Minibinder design against a NadR-type nicotinamide-nucleotide adenylyltransferase

The target is the NadR-type nicotinamide-nucleotide adenylyltransferase from Thermoflexibacteraceae.

Target sequence: MNEIVKKVVIFGPESTGKTTLAKQLAIYFHTLWCPEFTRAYLTMKNHLEGRYAKHIVSTYADIEPMAIGQIALEDSLEGQAQNLIFYDTNLLTNLIYSNYYFQKHPAWLPRAVVNRKYDLYLLLDVDVVWEADPLRDRPYARSEMHALFKNALIHHQQNFIEIRGLGEDRLQNAVRAVRDFFKLKETQ

Starting binder sequence: MSKDKDKDKDKKKELEELEEELEELELEFVMAFMEAFKDIYDDDDDDPYKFKKKKRAAFKKIAKGYEKKAPKLLKKYLDILIELDKDKK

Predicted starting complex, target first:
Amino acid sequence: MNEIVKKVVIFGPESTGKTTLAKQLAIYFHTLWCPEFTRAYLTMKNHLEGRYAKHIVSTYADIEPMAIGQIALEDSLEGQAQNLIFYDTNLLTNLIYSNYYFQKHPAWLPRAVVNRKYDLYLLLDVDVVWEADPLRDRPYARSEMHALFKNALIHHQQNFIEIRGLGEDRLQNAVRAVRDFFKLKETQ
Amino acid sequence: MSKDKDKDKDKKKELEELEEELEELELEFVMAFMEAFKDIYDDDDDDPYKFKKKKRAAFKKIAKGYEKKAPKLLKKYLDILIELDKDKK
Repeated sequence: MNEIVKKVVIFGPESTGKTTLAKQLAIYFHTLWCPEFTRAYLTMKNHLEGRYAKHIVSTYADIEPMAIGQIALEDSLEGQAQNLIFYDTNLLTNLIYSNYYFQKHPAWLPRAVVNRKYDLYLLLDVDVVWEADPLRDRPYARSEMHALFKNALIHHQQNFIEIRGLGEDRLQNAVRAVRDFFKLKETQ
Repeated sequence: MSKDKDKDKDKKKELEELEEELEELELEFVMAFMEAFKDIYDDDDDDPYKFKKKKRAAFKKIAKGYEKKAPKLLKKYLDILIELDKDKK
């Protein structure tokens, strides 16, 4: 048995279909995916504060608990997979959003990002968002967010592959990227 | 109605029940996390070692409950999804 688990992050701006692809890859490779802690955290916070579910309300004070919760969630699942595990984002996203929205971050967060190791990032293309996005306002704003995520991967010297395409083509491109990167045998 | 359609309907209903159970577990984890975070002294000390040790130790206790339950539910959820995907072939 190969005892080293390969860690693949599904990465990109909000509304790029990361969760869907993470589930599809987990099905294809017969393994687990790690859900995004931030969504559950904000859902609960909004519920407890009586806010409208449509609008995510986060402040700088939320960055630290979201990051720590993400670490706890990832740690709870990593030992449960055998060959591969897929992550619906990770701490690097928390760092990117902290800097983008608040122009600061918790002092410990950059080192925590560096200390958590992942083998491959699949960076999703913003140009292929299918879902009805009622808040889609500007193509340039979405390209700006994509560049932020890509530049963060380059700055942190991460291995990544950009995934293009829609629906089944996107899944097949992602499967091929994972297989080629890890030199896995093809499935018939 | 065929027996294969009845099996798929039962599997889809089981998925819905597992999704609810997973959501409840995530909300329980988040609620416990929020209570523990509220009770921990808010330390503005920028020392990464002190911060990590205090807050990580507290959250490690909370994560232990999640560590016992969440992987089992996620594996069961994926097993059913895999079964449904095979039935599409």

All structures and effects described here are computed predictions for the binding interface, and none is measured.

Step 1. The starting binder is the first incumbent, the design to beat, and receives Phe37→Gly and Pro71→Ser. Its Phe37 rests on target Pro65, and its Pro71 on target Gln80. The pair is computed to be neutral, so the incumbent stays. The variant cannot be placed reliably on the target, which leaves it unclear what these positions contribute.

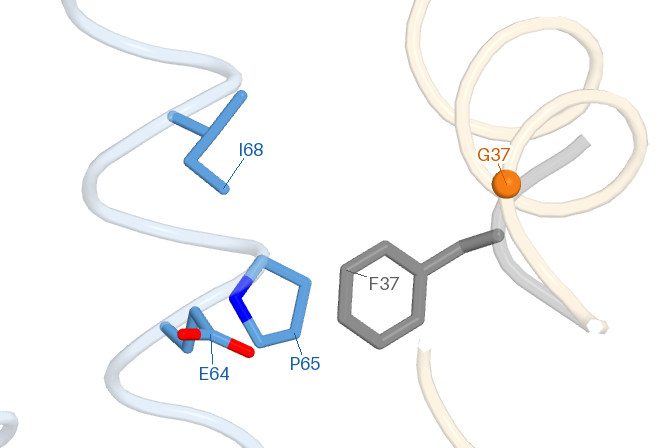
Phe37→Gly, laid onto the earlier design's pose near target Glu64, Pro65 and Ile68, with the old side chain gray, the new one orange and target residues blue. Each close-up shows one of several predicted models, with close polar atoms joined by dashes; the text goes by what most predictions agree on, which may be fewer bonds.

Step 2. Tyr66→Phe removes the hydroxyl from a ring in the binder's second helix that lies against target Leu73. The replacement is computed to be unfavorable and is dropped. The variant's pose is uncertain, and since phenylalanine should suit a leucine just as well, the old contact does not explain the loss.

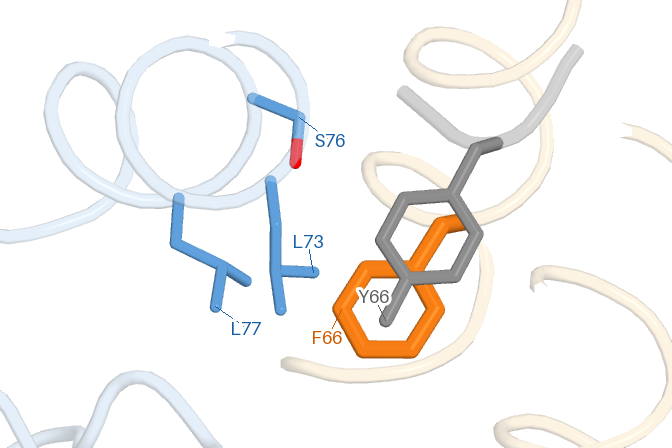
Tyr66→Phe with target Leu73, Ser76 and Leu77.

Step 3. Ala70→Arg and Pro71→Asp change neighbors in the second helix, where the alanine has no consistent partner and the proline meets target Gln80. Together they are computed to be favorable, giving a new incumbent. Arg70 hydrogen-bonds to the backbone of target Trp33 and lies along Pro35, while Asp71 only grazes Gln80. Binder Ala63 also settles against target Ala72. Arginine's reach to the target loop may help, as may removing a proline from a helix, but the two cannot be separated.

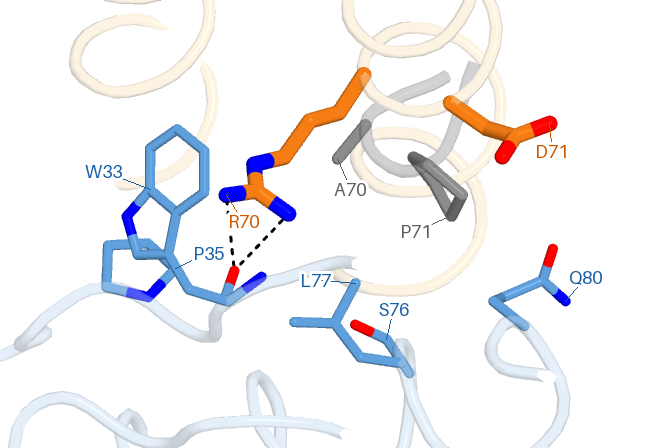
Ala70→Arg and Pro71→Asp with target Trp33, Pro35 and Gln80.

Step 4. Phe29→Leu alters a first-helix ring touching target Phe37 and Leu73, and Ala63→Arg alters the small residue facing target Ala72. The computed effect is strongly unfavorable, and both are discarded. No dependable pose emerges. Leucine may underfill the hydrophobic patch, or arginine may be too large for a close alanine-to-alanine approach.

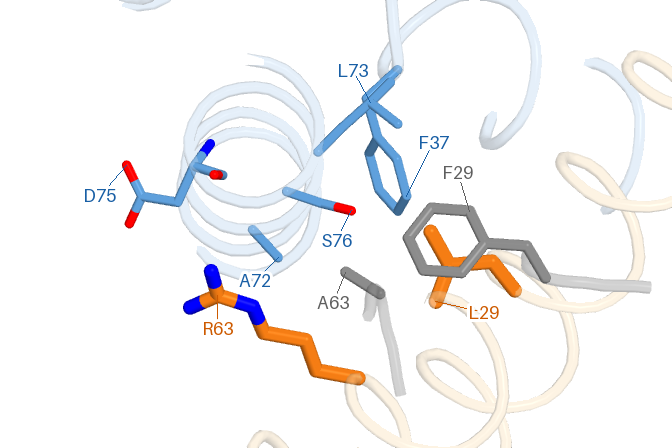
Phe29→Leu and Ala63→Arg with target Phe37, Ala72 and Leu73.

Step 5. Phe37→Trp enlarges the binder ring on target Pro65, while Phe59→Val shrinks the one on target Ile68. This combination is computed to be favorable and becomes the incumbent. Trp37 spans target Glu64, Pro65 and Ile68, whereas Val59 just brushes Ile68 and Ala72. Binder Arg56 moves onto Ile68 and away from the like charge of target Arg116. The gain plausibly comes from repacking around Ile68, though neither replacement is tested alone.

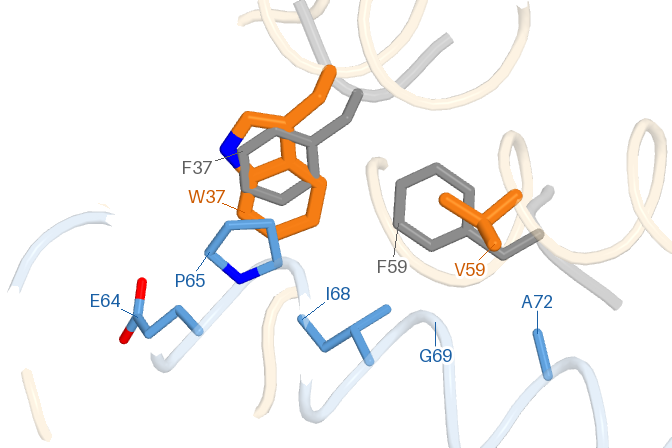
Phe37→Trp and Phe59→Val with target Glu64, Pro65, Ile68 and Ala72.

Step 6. Next come Phe33→Tyr and Arg56→Lys. Binder Phe33 sits among target Phe37, Tyr41, Pro65 and Gly69, and Arg56 leans on target Ile68. The pair is computed to be very unfavorable and is not kept. Tyr33 hydrogen-bonds to the backbone of Pro65 and Gly69 and touches Ile68, but loses Tyr41. Lys56 trades Ile68 for a salt bridge with target Asp75. The new polar interactions may not repay the disturbed packing and the cost of burying a hydroxyl.

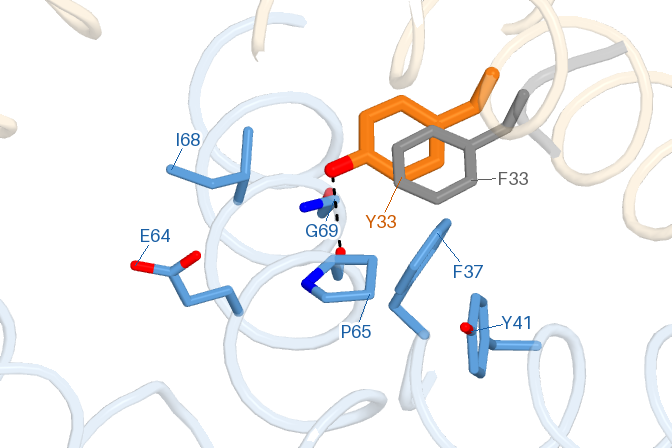
Phe33→Tyr with target Phe37, Tyr41, Pro65 and Gly69.

Step 7. Arg56→Val, on its own, changes the long, charged side chain lying against target Ile68. It is computed to be favorable and is carried forward. Valine keeps that contact, probably a better match for isoleucine because it is compact and nonpolar. The wider interface shifts too: binder Glu26 and Leu27 gain contacts, while Ala63 and Tyr66 lose theirs and Arg70 loses its hydrogen bond, so the benefit may not be wholly local.

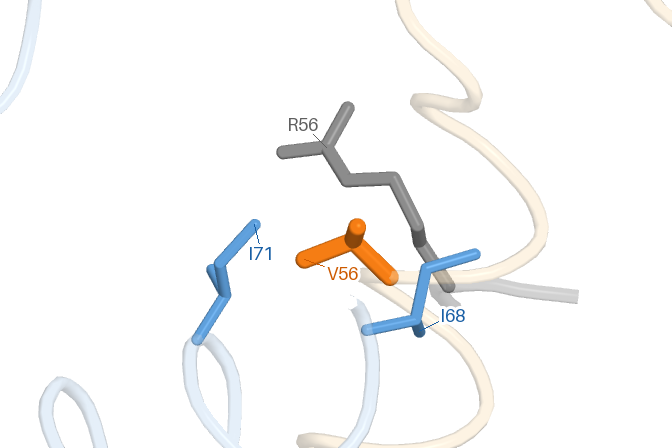
Arg56→Val with target Ile68 and Ile71.

Step 8. Pro48→Gln and Lys50→Leu fall near the beginning of the second helix. Pro48 shares a backbone hydrogen bond with target Trp108, which Lys50 touches lightly. The result is computed to be unfavorable, and the incumbent stands. Gln48 makes only glancing contact with Trp108, Leu50 finds no stable partner, and binder Tyr49 leaves target Ala107, although Lys52 gains a salt bridge with target Glu64. Proline's rigidity may have been holding this end of the helix in place.

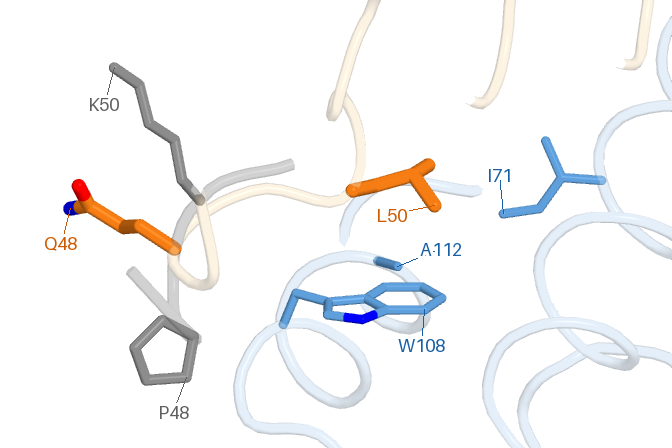
Pro48→Gln and Lys50→Leu near target Ile71, Trp108 and Ala112, with the old binder laid onto the new pose.

Step 9. Phe51→Trp and Lys52→Arg each substitute a larger relative. Phe51 contacts target Ile71, Trp108 and Ala112, and Lys52 contacts Ile68 and Trp108. The computed effect is negligible, and neither is retained. Trp51 has the same partners and Arg52 adds only target Glu64, which suggests that extra bulk of the same character offers little here.

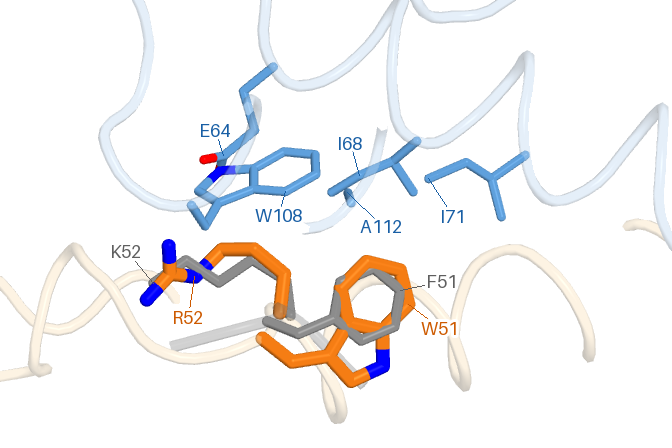
Phe51→Trp and Lys52→Arg with target Glu64, Ile68, Ile71, Trp108 and Ala112.

Step 10. Met34→Ile acts on a first-helix residue nestled among target Tyr41, Met44, Lys45 and Leu48, and Ile82→Lys on one touching target His30. The pair is computed to be neutral, leaving the incumbent in place. Ile34 reaches the same residues, so another aliphatic side chain seems to serve. Lys82 lets go of His30 without evident net cost.

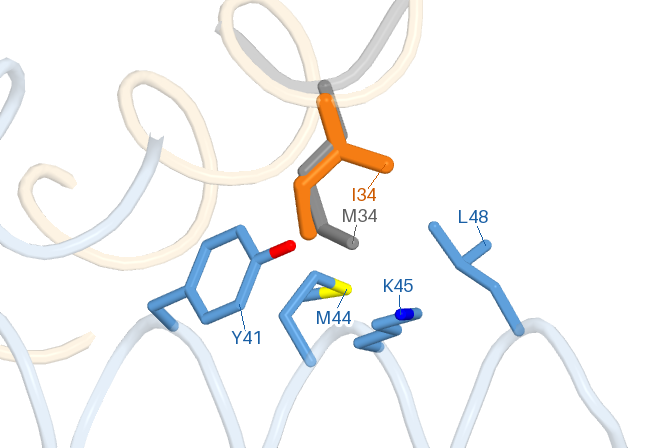
Met34→Ile with target Tyr41, Met44, Lys45 and Leu48.

Step 11. Lys52→Phe is combined with Glu67→Thr. The lysine runs along target Ile68 and Trp108, and the glutamate rests against target Gln80. This variant is computed to be favorable and takes over as incumbent. Phe52 extends across Ile68, Ile71, Trp108 and Ala112, a nonpolar patch well suited to a ring. Thr67 hydrogen-bonds to target Ser76, including its backbone, and to Gln80, and fits against Leu77. Binder Tyr49 also gains target Arg111 and Ala112. Both replacements look useful, but their shares are unknown.

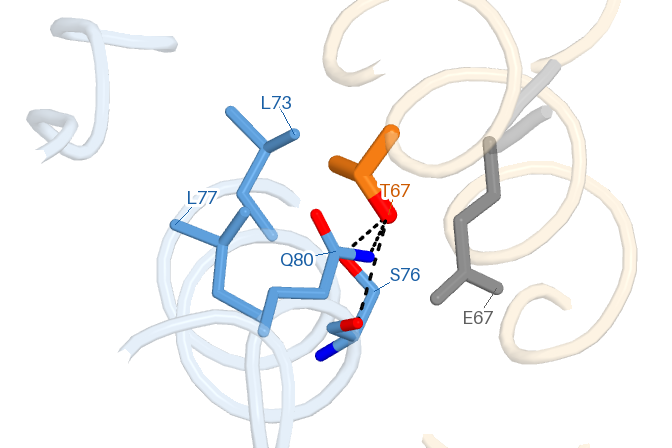
Glu67→Thr with target Ser76, Leu77 and Gln80.

Step 12. Val30→Ala trims a first-helix side chain that meets target Ala40 and Met44. It is computed to make little difference and is not adopted. Alanine still touches both, so the helices presumably approach closely enough for a methyl group to suffice.

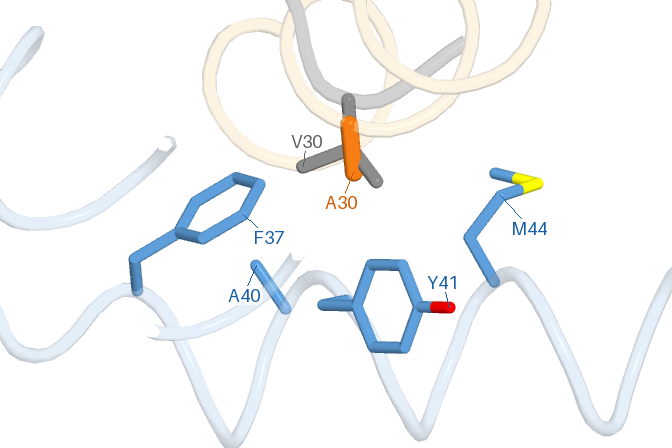
Val30→Ala with target Ala40 and Met44.

Step 13. Glu26→Gln removes a charge beside target Ala40, and Leu81→Arg introduces one where the leucine meets target Ile27. The computed outcome is essentially unchanged, as is the incumbent. Gln26 keeps its contact, while Arg81 only skims Ile27. Neither the acid nor the leucine appears essential, unless their effects cancel.

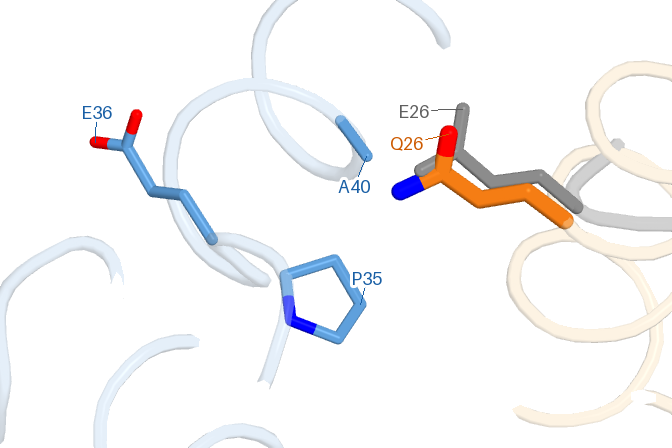
Glu26→Gln with target Pro35, Glu36 and Ala40.

Step 14. Glu26→Pro accompanies Arg70→Phe. In the incumbent, Glu26 touches target Ala40, and Arg70 lies on target Pro35 and again bonds to the Trp33 backbone. The pair is computed to be unfavorable and is set aside. Pro26 shifts to Pro35. Phe70 contacts target Leu32, Trp33 and Pro35 but cannot donate a hydrogen bond, and binder Lys64 loses its own bond to the backbone of target Ser76. Those losses could be responsible, as could a proline straining the first helix.

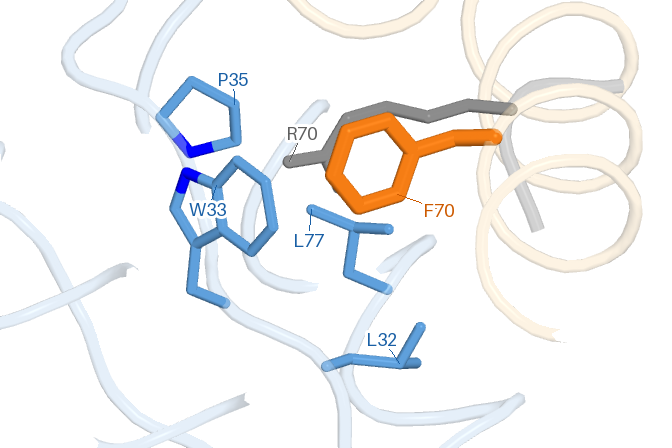
Arg70→Phe with target Leu32, Trp33 and Pro35.

Step 15. Tyr49→Asp is made with Ile82→Lys. The tyrosine covers target Arg111 and Ala112 and hydrogen-bonds to Asn115, while the isoleucine touches target His30. Computed to be neutral, the pair is not carried forward. Asp49 forms a salt bridge with Arg111, which may offset the ring's lost contacts, and Lys82 makes only marginal contact with His30.

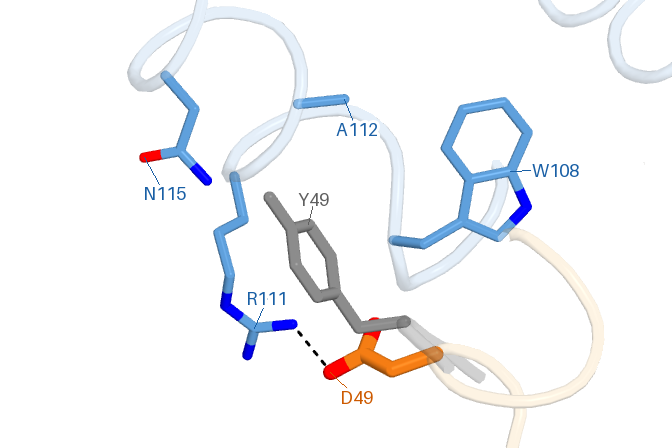
Tyr49→Asp with target Arg111, Ala112 and Asn115.

Step 16. Met34→Ile returns, now with Ile82→Asn. As before, the methionine contacts target Tyr41, Met44, Lys45 and Leu48, and the isoleucine contacts His30. No appreciable change is computed, so the incumbent holds. Ile34 this time reaches only Tyr41 and Met44, and Asn82 is scarcely in contact with His30, suggesting that the relinquished contacts matter little.

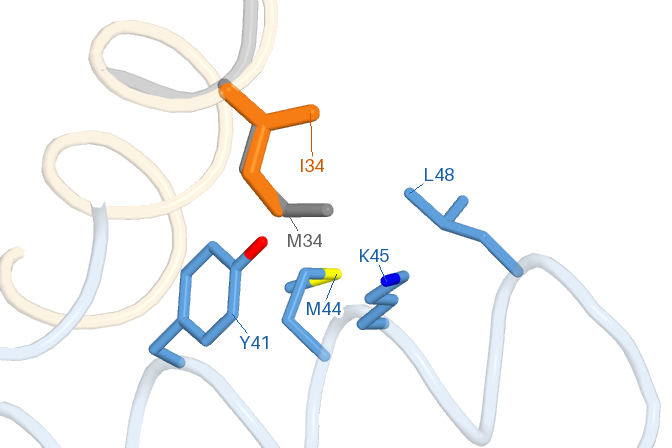
Met34→Ile with target Tyr41, Met44, Lys45 and Leu48.

Step 17. Tyr66→Ser and Thr67→Gln alter adjacent binder residues. Tyr66 is back against target Leu73, and Thr67 bonds to target Ser76 and Gln80 while touching Leu77. The pair is computed to be highly unfavorable and is rejected. Ser66 has no lasting contact, and Gln67 merely touches Ser76, without threonine's hydrogen bonds. Binder Ala63 and Lys64 lose interactions as well. Serine is probably too small and glutamine too long to keep this stretch seated, though either could dominate.

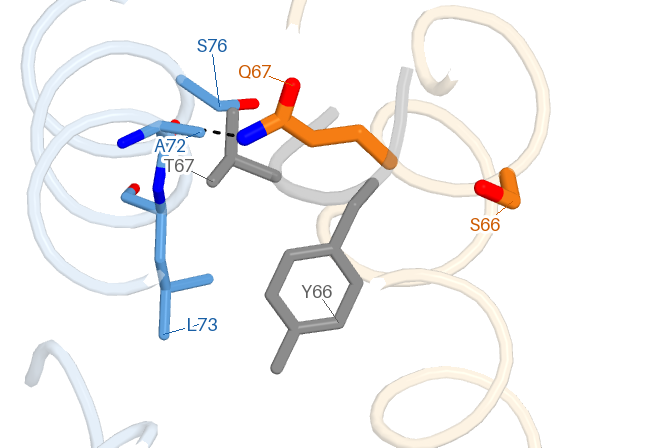
Tyr66→Ser and Thr67→Gln near target Ala72, Leu73 and Ser76, with the old binder laid onto the new pose.

Step 18. Leu74→Ile moves the branch point of a binder side chain resting on target Trp33. The replacement is computed to be neutral and is not taken up. Ile74 retains Trp33 and adds target Leu32, so this loop seems to accept either hydrophobic shape.

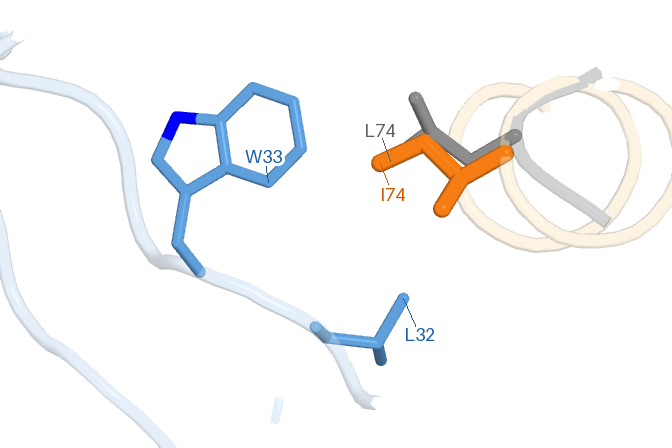
Leu74→Ile with target Leu32 and Trp33.

The best design overall is the incumbent from step 11, computed to be far more favorable than the start and with a confidently predicted interface. It carries Phe37→Trp, Lys52→Phe, Arg56→Val, Phe59→Val, Glu67→Thr, Ala70→Arg and Pro71→Asp.

Final binder sequence: MSKDKDKDKDKKKELEELEEELEELELEFVMAFMEAWKDIYDDDDDDPYKFFKKKVAAVKKIAKGYTKKRDKLLKKYLDILIELDKDKK

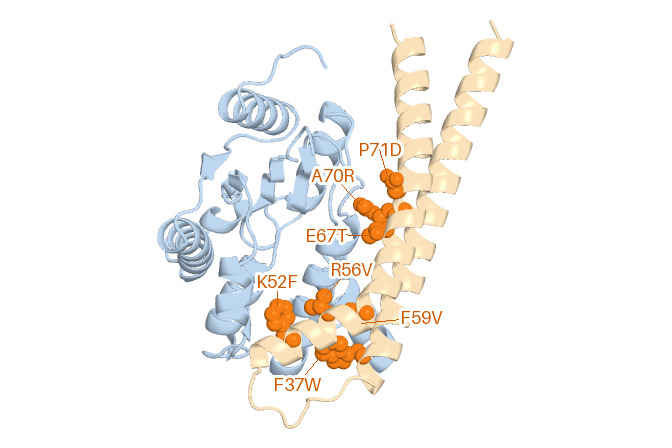
The final complex, with the target pale blue, the binder pale orange and side chains that differ from the start as orange spheres.

For this target, the predictions favor nonpolar coverage of Ile68 and its surroundings. Binder Trp37 lies over target Pro65 and Ile68, Phe52 reaches from Ile68 to Ile71, Trp108 and Ala112, and a compact Val56 sits on Ile68 and Ile71. Binder Phe29 and Phe33 cover the adjoining surface around target Phe37, Tyr41 and Leu73. Of the retained replacements, only Val56 is shown to be favorable in isolation.

Farther along the second helix, the predictions favor a small residue at binder position 63 opposite target Ala72, and tyrosine at 66 against Leu73. They also favor well-placed hydrogen bonding, from a short Thr67 to target Ser76 and Gln80 and from a long Arg70 to the Trp33 backbone. Binder positions 30, 34, 51 and 74 tolerate the nonpolar alternatives tried, and 49, 81 and 82 accept charged ones with no computed gain.

The changes to avoid, on these predictions, are phenylalanine at binder position 66 and the pairs that combine Leu29 with Arg63, Tyr33 with Lys56, Ser66 with Gln67, Pro26 with Phe70, and Gln48 with Leu50. A new salt bridge or hydrogen bond is not expected to be worth having if it disturbs the nonpolar packing around it.